The surface covered by the binder was a largely helical face of an acyl carrier protein from Bacteroidota, where a hydrophobic patch lay among acidic side chains, with an arginine at one edge. The binder was an antibody Fv.

Target sequence: MEIKEFIEKFAEIFDETDASTLTPETKFREIDEWSSISALGVIALADEEFDVELSGSELRQVNTIQELYNLISSK

Starting design: VH: EVHLVESGGALVKPGGSLKLSCAASGFTGDIFLMSWVRQTPDKRLEWVATISDDGDEKYYPDSVKGQFTISRDNAKNTLYLQMSSLKSEDTAMYYCSISLIYPFGYWGQGTSVTVSS VL: DVLMTQTPLSLPVSLGDQASISCKSSQSLNKSYGKFFFEWYLQKPGQSPKLLVYKVSKLFSGVPDRFSGSGSGTDFTLKISRVEAEDLGTYYCFQWKYVPFAFGGGTKLEIK

Modelled complex:
Amino acid sequence: MEIKEFIEKFAEIFDETDASTLTPETKFREIDEWSSISALGVIALADEEFDVELSGSELRQVNTIQELYNLISSK
Amino acid sequence: EVHLVESGGALVKPGGSLKLSCAASGFTGDIFLMSWVRQTPDKRLEWVATISDDGDEKYYPDSVKGQFTISRDNAKNTLYLQMSSLKSEDTAMYYCSISLIYPFGYWGQGTSVTVSS
Amino acid sequence: DVLMTQTPLSLPVSLGDQASISCKSSQSLNKSYGKFFFEWYLQKPGQSPKLLVYKVSKLFSGVPDRFSGSGSGTDFTLKISRVEAEDLGTYYCFQWKYVPFAFGGGTKLEIK
Repeated sequence: MEIKEFIEKFAEIFDETDASTLTPETKFREIDEWSSISALGVIALADEEFDVELSGSELRQVNTIQELYNLISSK
Repeated sequence: EVHLVESGGALVKPGGSLKLSCAASGFTGDIFLMSWVRQTPDKRLEWVATISDDGDEKYYPDSVKGQFTISRDNAKNTLYLQMSSLKSEDTAMYYCSISLIYPFGYWGQGTSVTVSS
Repeated sequence: DVLMTQTPLSLPVSLGDQASISCKSSQSLNKSYGKFFFEWYLQKPGQSPKLLVYKVSKLFSGVPDRFSGSGSGTDFTLKISRVEAEDLGTYYCFQWKYVPFAFGGGTKLEIK
């Protein structure tokens, strides 16, 4: 999966945030809709789209959408 | 193995206050959310508070907002529920619950709160 | 708020029967990976609730395969292929995608 497609899937975690507002450099915790519940949405995304089990401690080590993509893709 | 032990339940008069505690242990992996859920005498389950792992985000239903305060002490792995202005409707078994990476399904055995004249 | 409506409220059975319990949400859980946050609990008399099914259809550790969960959108179902005595109690559905998190009102599975 390429980064552009990843950004589209990432935006699906949110009800109101559109993928067009996001870039690889976006710090995802600064997205207006971001919450601790959104963090669980990232884990659901990794499981559903990549068949990857992402831990909360791994998620805490990354801050941008690009870093998240690299982390999930490396697993 | 995850262990959750609630304490602090008591008989309290209307208008009173009470602080519940939940000691948590046995984690391997990440805690995202800790919660309080109550079961009223008619057996209905009601979510009453959730706190994020760093303590910065707190969530409540309208029914208890402004009345209950959730907090946590990460050094002690302990969750708290400060209850004030207690009413008869707050009579329930109070359960502590933890959401790890997967199910929102590790619960303690509960602590009983009775609000009665 | 997302309301969770369970039917039936009481489900009398004989041991060995099939049982089916319905939970309907007032809003769709299809968006935002909402199905990941849908669970079923069983509370046996005198016990705390115990997780039975998560992610709509995944059995929690130790849960026998006579249980199955299914559903999407607003309609969710828990089935028991052959009821055993240990299955008696009250079943609750639960969603924790949208605040306020909400339980269904419960379905009591009991011997007729």

Heavy- and light-chain residues carry the prefixes H: and L:, target residues carry none, and numbering runs sequentially along each chain. All structures and binding outcomes were computed, not measured. Each variant was built on and compared with the template, the best design up to that point.

The first variant was H:Ser99His/L:Tyr98Ser. The serine had no stable contact with the target, while the tyrosine lay against Asp15 and hydrogen-bonded to it. The prediction was that these substitutions would leave binding essentially untouched, and the template was kept. Neither new residue engaged the target. H:Ile31 gained contacts with Leu40 and Gly56, which may have offset the loss.

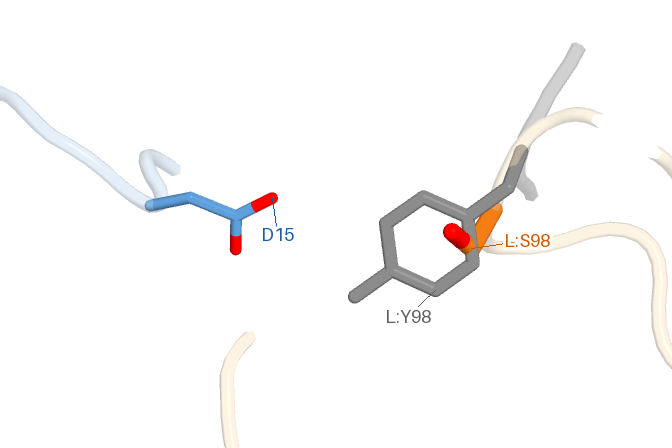
L:Tyr98Ser near Asp15, with the old side chain in gray, the new one in orange and the target in blue. Dashes in these pictures mark polar contacts in a single prediction; a bond that most other predictions lack is treated as absent in the text.

H:Tyr102Asn/L:Lys55Tyr replaced a tyrosine that grazed Asp47 and a lysine that formed a salt bridge with it. Predicted affinity came out even with the template, which stayed in place. H:Asn102 made no lasting contact, and L:Tyr55 only brushed Ile43, Ala44 and Asp47. However, L:Lys58 took over the salt bridge, suggesting that a neighbouring cation could serve this carboxylate.

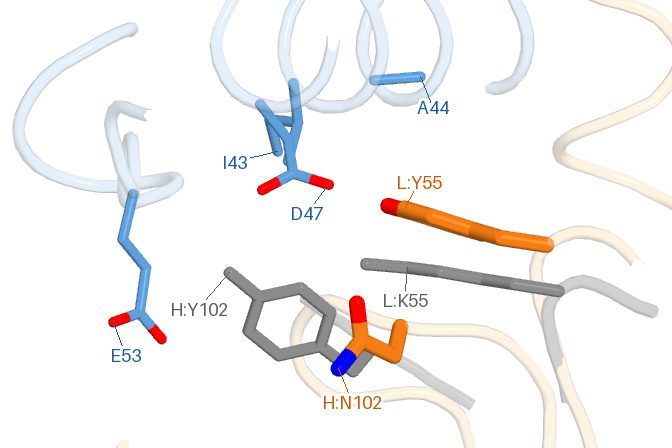
L:Lys55Tyr and H:Tyr102Asn with Ile43, Ala44, Asp47 and Glu53.

H:Phe32Tyr/L:Phe36Tyr added a hydroxyl to each of two rings, the first resting on Ala39, Leu40, Ile43 and Gly56, the second on Ala44, Asp47 and Glu48. In the model this enhanced binding, and the variant became the template. H:Tyr32 lay against Ser36 and Leu40 and hydrogen-bonded to the Ser36 backbone, while L:Tyr36 hydrogen-bonded to Asp47 and Glu48. Tyrosine probably suited the border between nonpolar and polar surface, although the two contributions could not be separated.

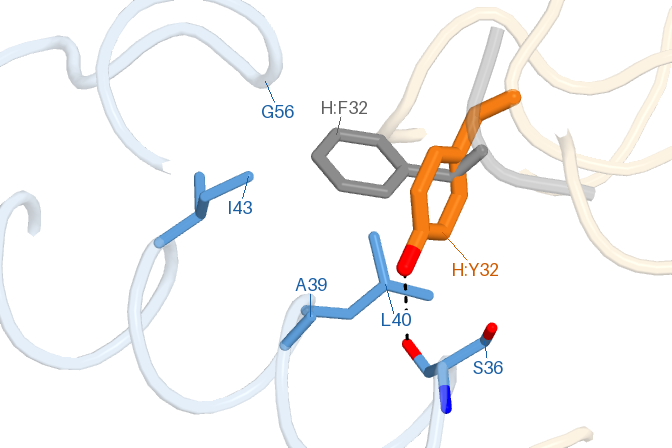
H:Phe32Tyr with Ser36, Ala39, Leu40, Ile43 and Gly56.

H:Asp30Ser/L:Tyr98Phe altered the salt-bridge partner of Arg60 and the tyrosine bonded to Asp15. Predicted engagement of the target waned sharply, and the variant was discarded. Neither replacement held a contact. Losing two polar anchors at once may have been responsible, since losing the tyrosine's contact had been tolerated in the first variant.

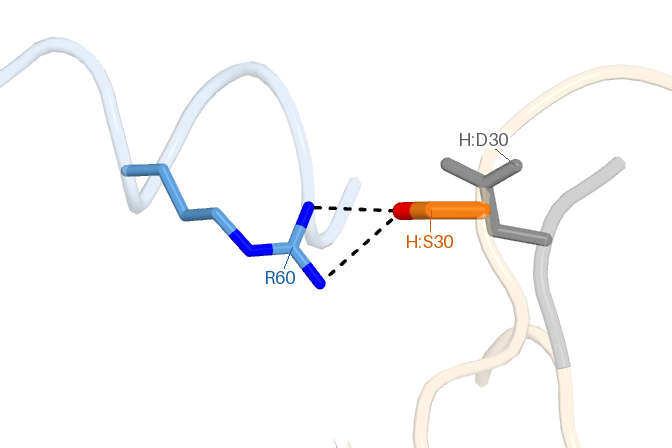
H:Asp30Ser near Arg60.

L:Tyr36His/L:Tyr98Glu exchanged two tyrosines, one bonded to Asp47 and Glu48 and the other to Asp15. This variant was predicted to bind less well and was set aside. The histidine touched Ala44 and Glu48 without hydrogen-bonding, and the glutamate brought a negative charge close to Asp15. Lost bonds and charge repulsion were both plausible causes.

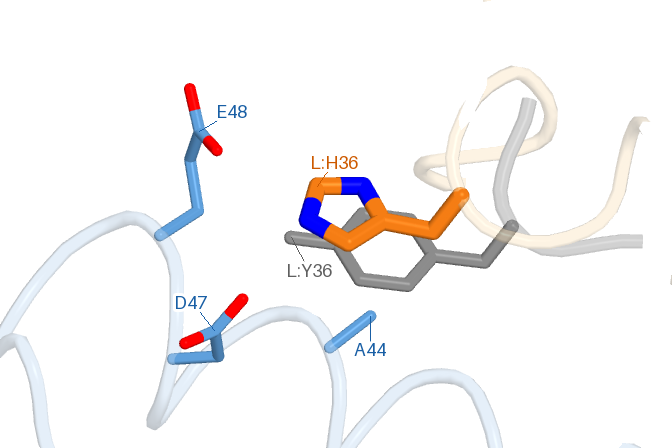
L:Tyr36His with Ala44, Asp47 and Glu48.

In H:Glu57Gln/L:Ser32Ile, the original glutamate touched Ser35 and bonded to the side chain and backbone of Ser36, and the serine bonded to Asp15 and the Ile13 backbone. The change was computed to be affinity-neutral and was not adopted. Glutamine preserved both bonds to Ser36, which apparently did not require a charge. Isoleucine gave up the serine's bonds but settled against Glu12, perhaps in compensation. The salt bridge from H:Asp30 to Arg60 also disappeared.

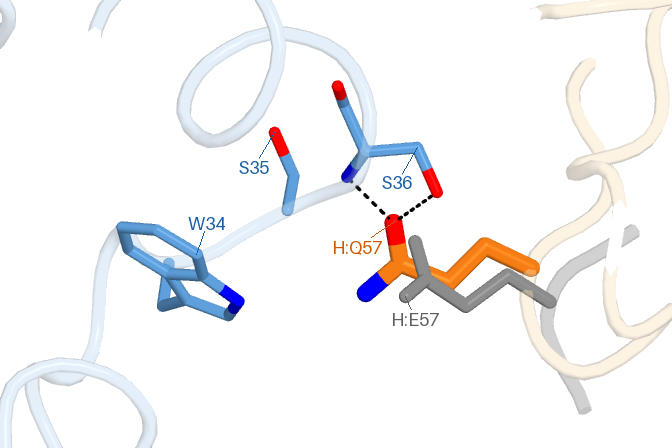
H:Glu57Gln with Trp34, Ser35 and Ser36.

L:Tyr36Glu/L:Lys97Ile replaced the tyrosine bonded to Asp47 and Glu48 and a lysine in marginal contact with Ile13 and Ile37. According to the prediction, binding would be severely compromised, so the template stood. L:Glu36 still touched Ala44 but faced two carboxylates, and L:Ile97 only skimmed Ile37. Repulsion was the likeliest explanation, though H:Ile101 also lost its hold on Leu40 and Ile43.

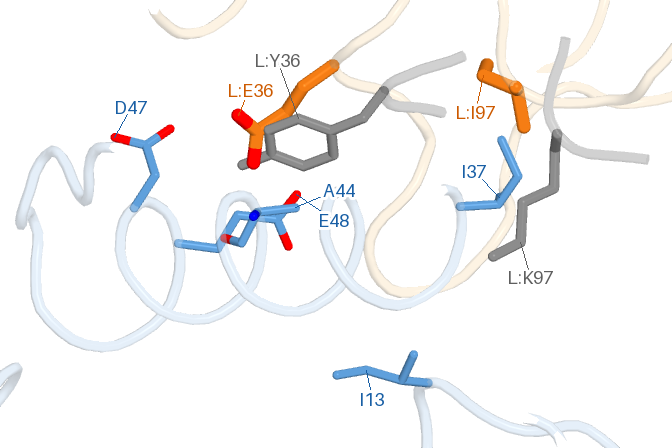
L:Tyr36Glu and L:Lys97Ile with Ile13, Ile37, Ala44, Asp47 and Glu48.

H:Asp30Gly/L:Ser32Pro removed the aspartate paired with Arg60 and the serine bonded to Ile13 and Asp15. Modelled affinity came out far behind the template, and neither substitution was retained. The glycine scarcely reached Gly56, the proline rested on Glu12, and H:Tyr32 lost Ser36 and Leu40. Proline has no hydroxyl or backbone NH to donate and restricts loop geometry, which may have mattered here.

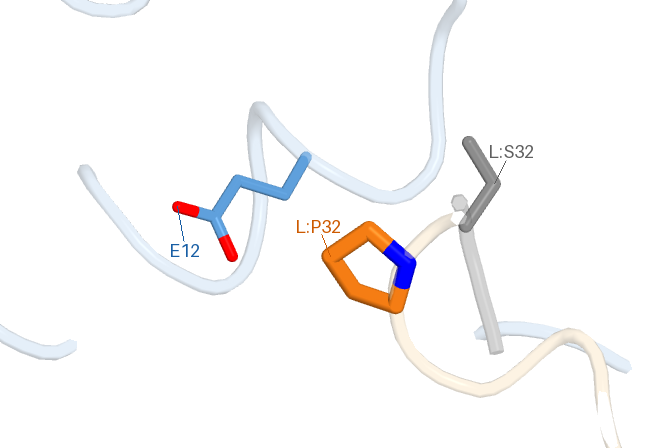
L:Ser32Pro near Glu12, with the old binder superimposed on the new pose.

L:Ser32Ala/L:Lys55Tyr changed the same hydrogen-bonding serine together with the lysine paired with Asp47. In the model this greatly impaired binding, and the variant was dropped. The pose shifted, leaving the alanine only just touching Glu12 and the tyrosine against Ala44 and Asp47, while H:Ile101 and H:Tyr102 lost Leu40. Each position had tolerated a substitution before, so the cause may have been the loss of both polar anchors without adequate compensation.

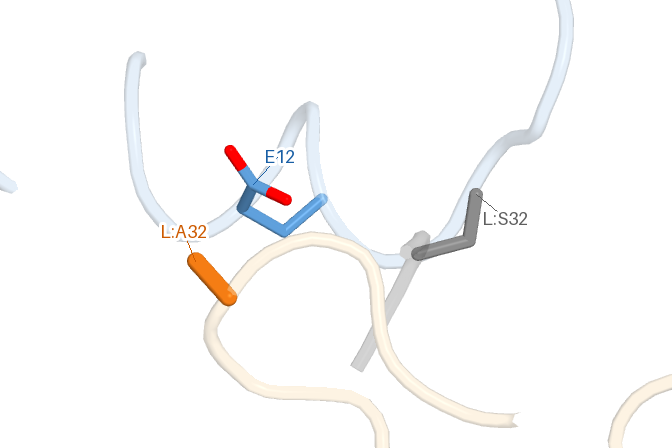
L:Ser32Ala near Glu12, with the old binder superimposed on the new pose.

H:Asp30Gln/L:Tyr36Lys substituted the partner of Arg60 and the tyrosine spanning Ala44, Asp47 and Glu48. Computed engagement fell steeply, and the template was unchanged. The glutamine made only faint contact with Ser55 and Ser57. The lysine touched Ala44 and formed a salt bridge with Glu48 but did not engage Asp47. A complementary charge was seemingly not enough to make up for the two original residues.

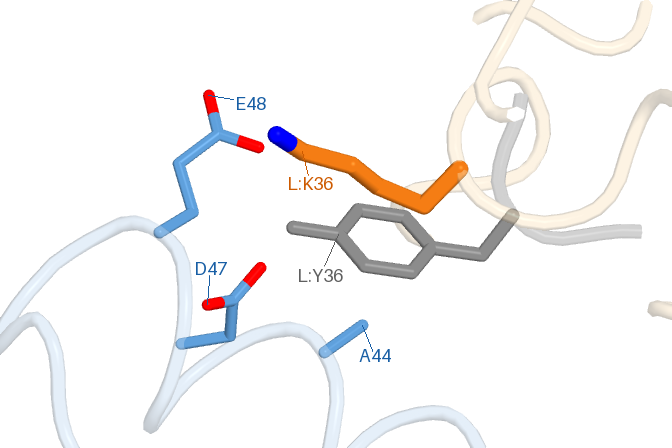
L:Tyr36Lys with Ala44, Asp47 and Glu48.

H:Tyr102Ile/L:Lys97Arg replaced a tyrosine that now lay against Leu40 and bonded to its backbone, and the lysine that grazed Ile13 and Ile37. The variant was predicted to bind better and became the template. The isoleucine touched Leu40 and Ile43 only lightly, but the arginine hydrogen-bonded to the Ile13 backbone, and L:Ser32 gained a backbone-to-backbone bond with Glu12. The longer reach of arginine may have helped secure this edge of the site, although its effect was not isolated.

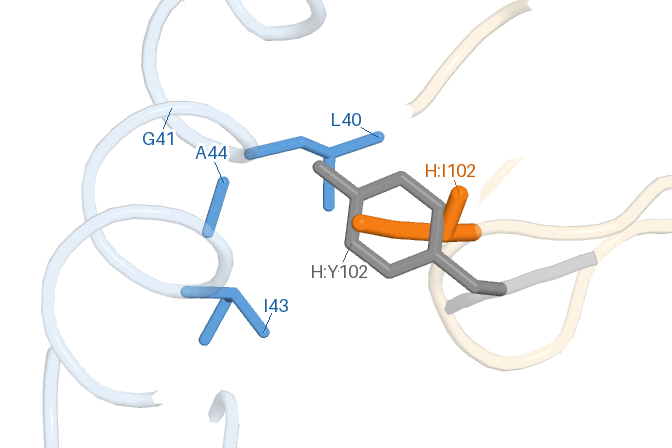
H:Tyr102Ile with Leu40, Gly41, Ile43 and Ala44.

L:Tyr33Leu/L:Phe37Trp altered a tyrosine that contacted Glu12, Ile13, Ala44, Leu45 and Glu48, and a phenylalanine resting on Leu40. The modelled change was strongly affinity-reducing and was rejected. Leucine kept only Leu45, tryptophan touched Leu40 and Gly41, and L:Ser32 lost its bonds to the backbone from Glu12 to Phe14. The leucine was probably too small to bridge the two helices, and the larger indole may have displaced the loop.

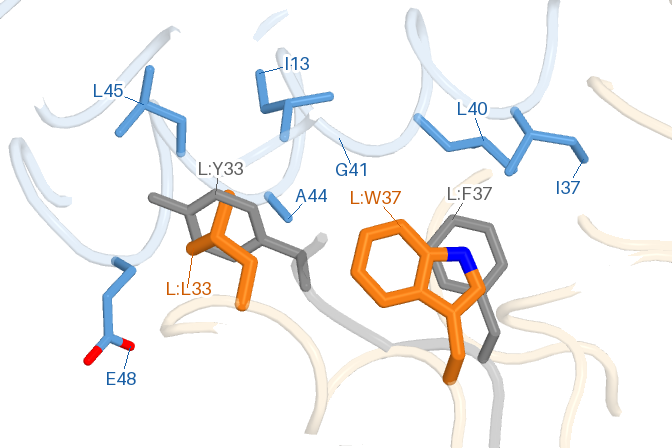
L:Tyr33Leu and L:Phe37Trp with Ile13, Ile37, Leu40, Gly41, Ala44, Leu45 and Glu48.

In H:Ile101Val/L:Ser32Pro, the outgoing isoleucine lightly touched Leu40, Ile43 and Gly56, while the serine now bonded to Asp15 and to the backbone from Glu12 through Asp15. The prediction was that binding would suffer badly, and the template was retained. Valine brushed Ile43 and Leu54, proline merely leaned on Glu12, and L:Tyr98 lost Asp15. This second large decline with proline pointed to the loss of the serine's hydrogen-bond network.

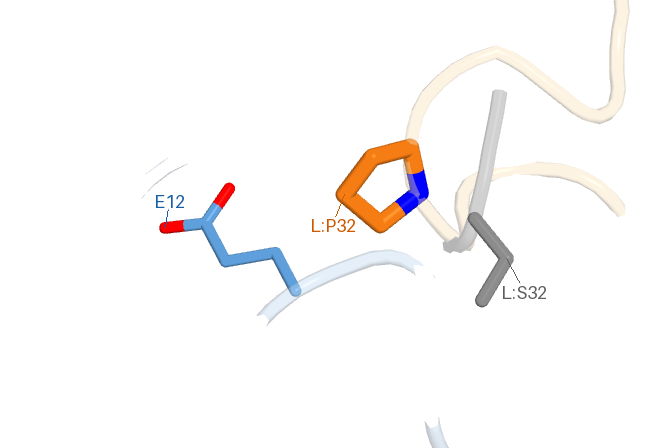
L:Ser32Pro beside Glu12, with the old binder overlaid on the new pose.

L:Tyr36Leu/L:Phe37Tyr changed adjacent aromatics, the first bonded to Asp47 and Glu48 and the second lying on Leu40. Predicted affinity came out well below the template, and the pair was not kept. Leucine retained only Ala44. The new tyrosine touched Ile37 and bonded to the backbone of Ile37 and Gly41, but left Leu40. These new bonds apparently could not replace the lost carboxylate bonds and hydrophobic contact.

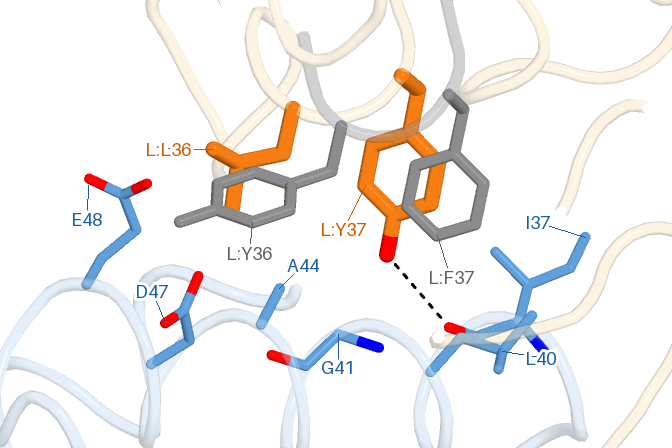
L:Tyr36Leu and L:Phe37Tyr with Ile37, Leu40, Gly41, Ala44, Asp47 and Glu48.

L:Phe37His/L:Phe101Tyr made two rings more polar, one that covered Leu40 and one that covered Ile37. In the model this markedly weakened binding, so the template remained. The histidine had no stable contact, the tyrosine hardly reached Ile37, and L:Ser32 lost its bonds to Glu12 and Ile13. The exposed aliphatic side chains of the target probably favored wholly nonpolar partners.

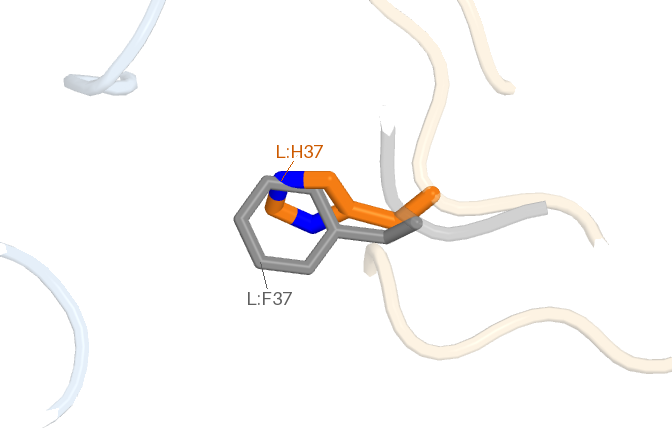
L:Phe37His, with the old binder overlaid on the new pose and no target residue near enough to be drawn.

H:Tyr32Phe/L:Tyr36Phe removed the hydroxyls bonded to the Ser36 backbone and to Asp47 and Glu48. Predicted engagement waned, and both tyrosines were kept. H:Phe32 returned to Ala39, Leu40, Ile43 and Gly56, and L:Phe36 lay against Ala44 and Asp47 without hydrogen bonds. The reversal supported the value of the hydroxyls as a pair, again without distinguishing between them.

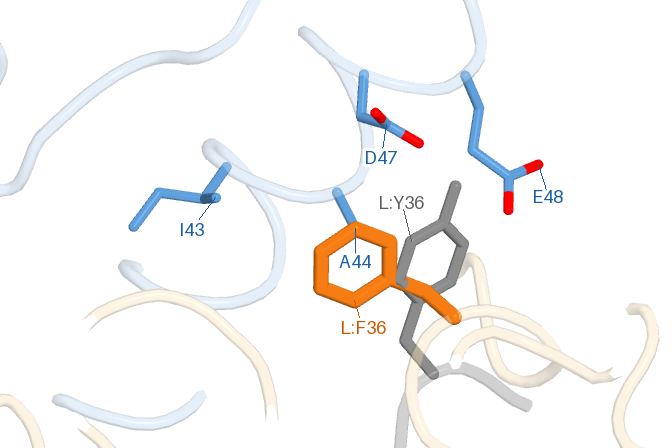
L:Tyr36Phe with Ile43, Ala44, Asp47 and Glu48.

H:Asp30Gly/H:Phe104Lys replaced an aspartate by now only in glancing contact with Arg60 and a phenylalanine with no stable target contact. The variant was predicted to bind better and became the template. The glycine just reached Gly56 and Arg60, and the lysine stayed off the target. Elsewhere, H:Ile31 gained Leu59, L:Arg97 gained Ile37, and L:Lys55 formed a salt bridge with Glu48. Unlike in the earlier glycine variant, no salt bridge was sacrificed and L:Ser32 was intact. The gain seemed indirect, perhaps arising from loop adjustment or a more positive charge opposite an acidic target.

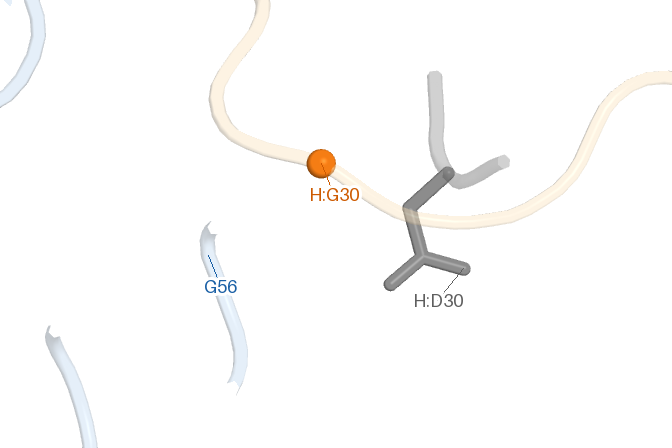
H:Asp30Gly near Gly56, with the old binder superimposed on the new pose.

H:Ile101Ala/L:Arg97Val shortened an isoleucine now lying against Leu40, Ile43 and Ala44, and an arginine that touched Ile37 and bonded to the Ile13 backbone. The computed change was strongly affinity-reducing and was not carried forward. Alanine kept Leu40 and Ile43 but lost Ala44, valine made no lasting contact, and the bonds from L:Ser32 to Phe14 and from L:Tyr98 to Asp15 vanished. Both replacements were probably too short for their sites.

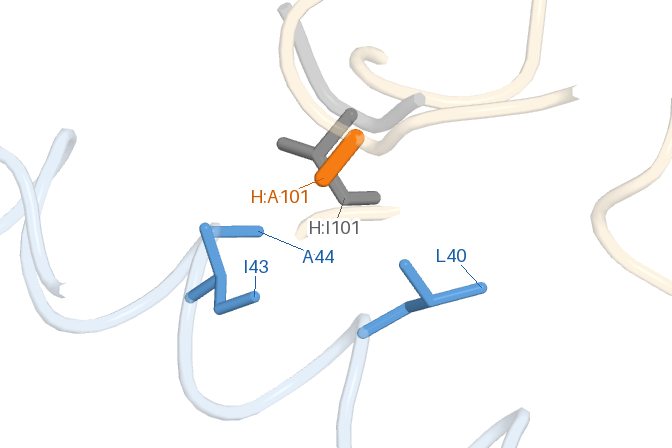
H:Ile101Ala with Leu40, Ile43 and Ala44.

The best design overall therefore carried H:Asp30Gly/H:Phe32Tyr/H:Tyr102Ile/H:Phe104Lys/L:Phe36Tyr/L:Lys97Arg. It was predicted to bind far better than the starting design, and its interface was modelled with confidence.

Final design: VH: EVHLVESGGALVKPGGSLKLSCAASGFTGGIYLMSWVRQTPDKRLEWVATISDDGDEKYYPDSVKGQFTISRDNAKNTLYLQMSSLKSEDTAMYYCSISLIIPKGYWGQGTSVTVSS VL: DVLMTQTPLSLPVSLGDQASISCKSSQSLNKSYGKYFFEWYLQKPGQSPKLLVYKVSKLFSGVPDRFSGSGSGTDFTLKISRVEAEDLGTYYCFQWRYVPFAFGGGTKLEIK

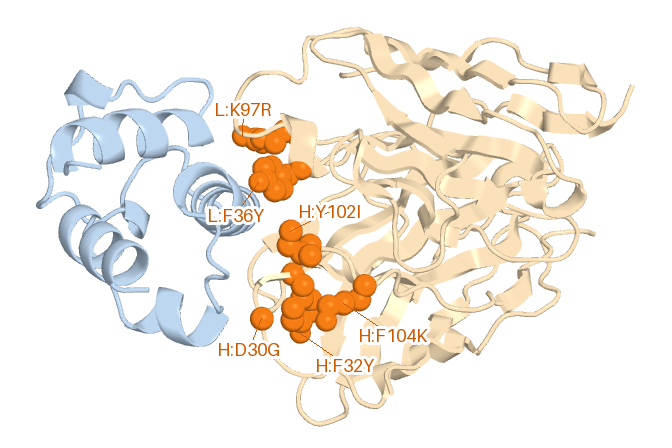
The final complex, with the target in pale blue, the binder in pale orange and the side chains that differ from the start as orange spheres.

Taken together, the predictions favored nonpolar cover over Ile37, Leu40, Ile43 and Ala44, supplied by H:Ile31, H:Leu33, H:Ile101, L:Phe37, L:Trp96 and L:Phe101. At the acidic rim they favored tyrosines, with L:Tyr33 reaching from Glu12 and Ile13 to Glu49 and L:Tyr36 bonding to Asp47 and Glu48, supported by salt bridges from L:Lys35 and L:Lys55. The stretch from Glu12 to Asp15 was best served by hydrogen-bond donors, namely the small L:Ser32, the long L:Arg97 and L:Tyr98. Ser36 accepted either glutamate or glutamine at position 57 of the heavy chain, and the final design needed no salt bridge to Arg60.

Because substitutions were always made in pairs, individual assignments remained inferences. With that reservation, the predictions argued against acidic residues facing Asp15, Asp47 or Glu48, proline or alanine in place of L:Ser32, any tested replacement of L:Tyr36 or L:Phe37, and shorter side chains in place of L:Tyr33, L:Arg97 or H:Ile101.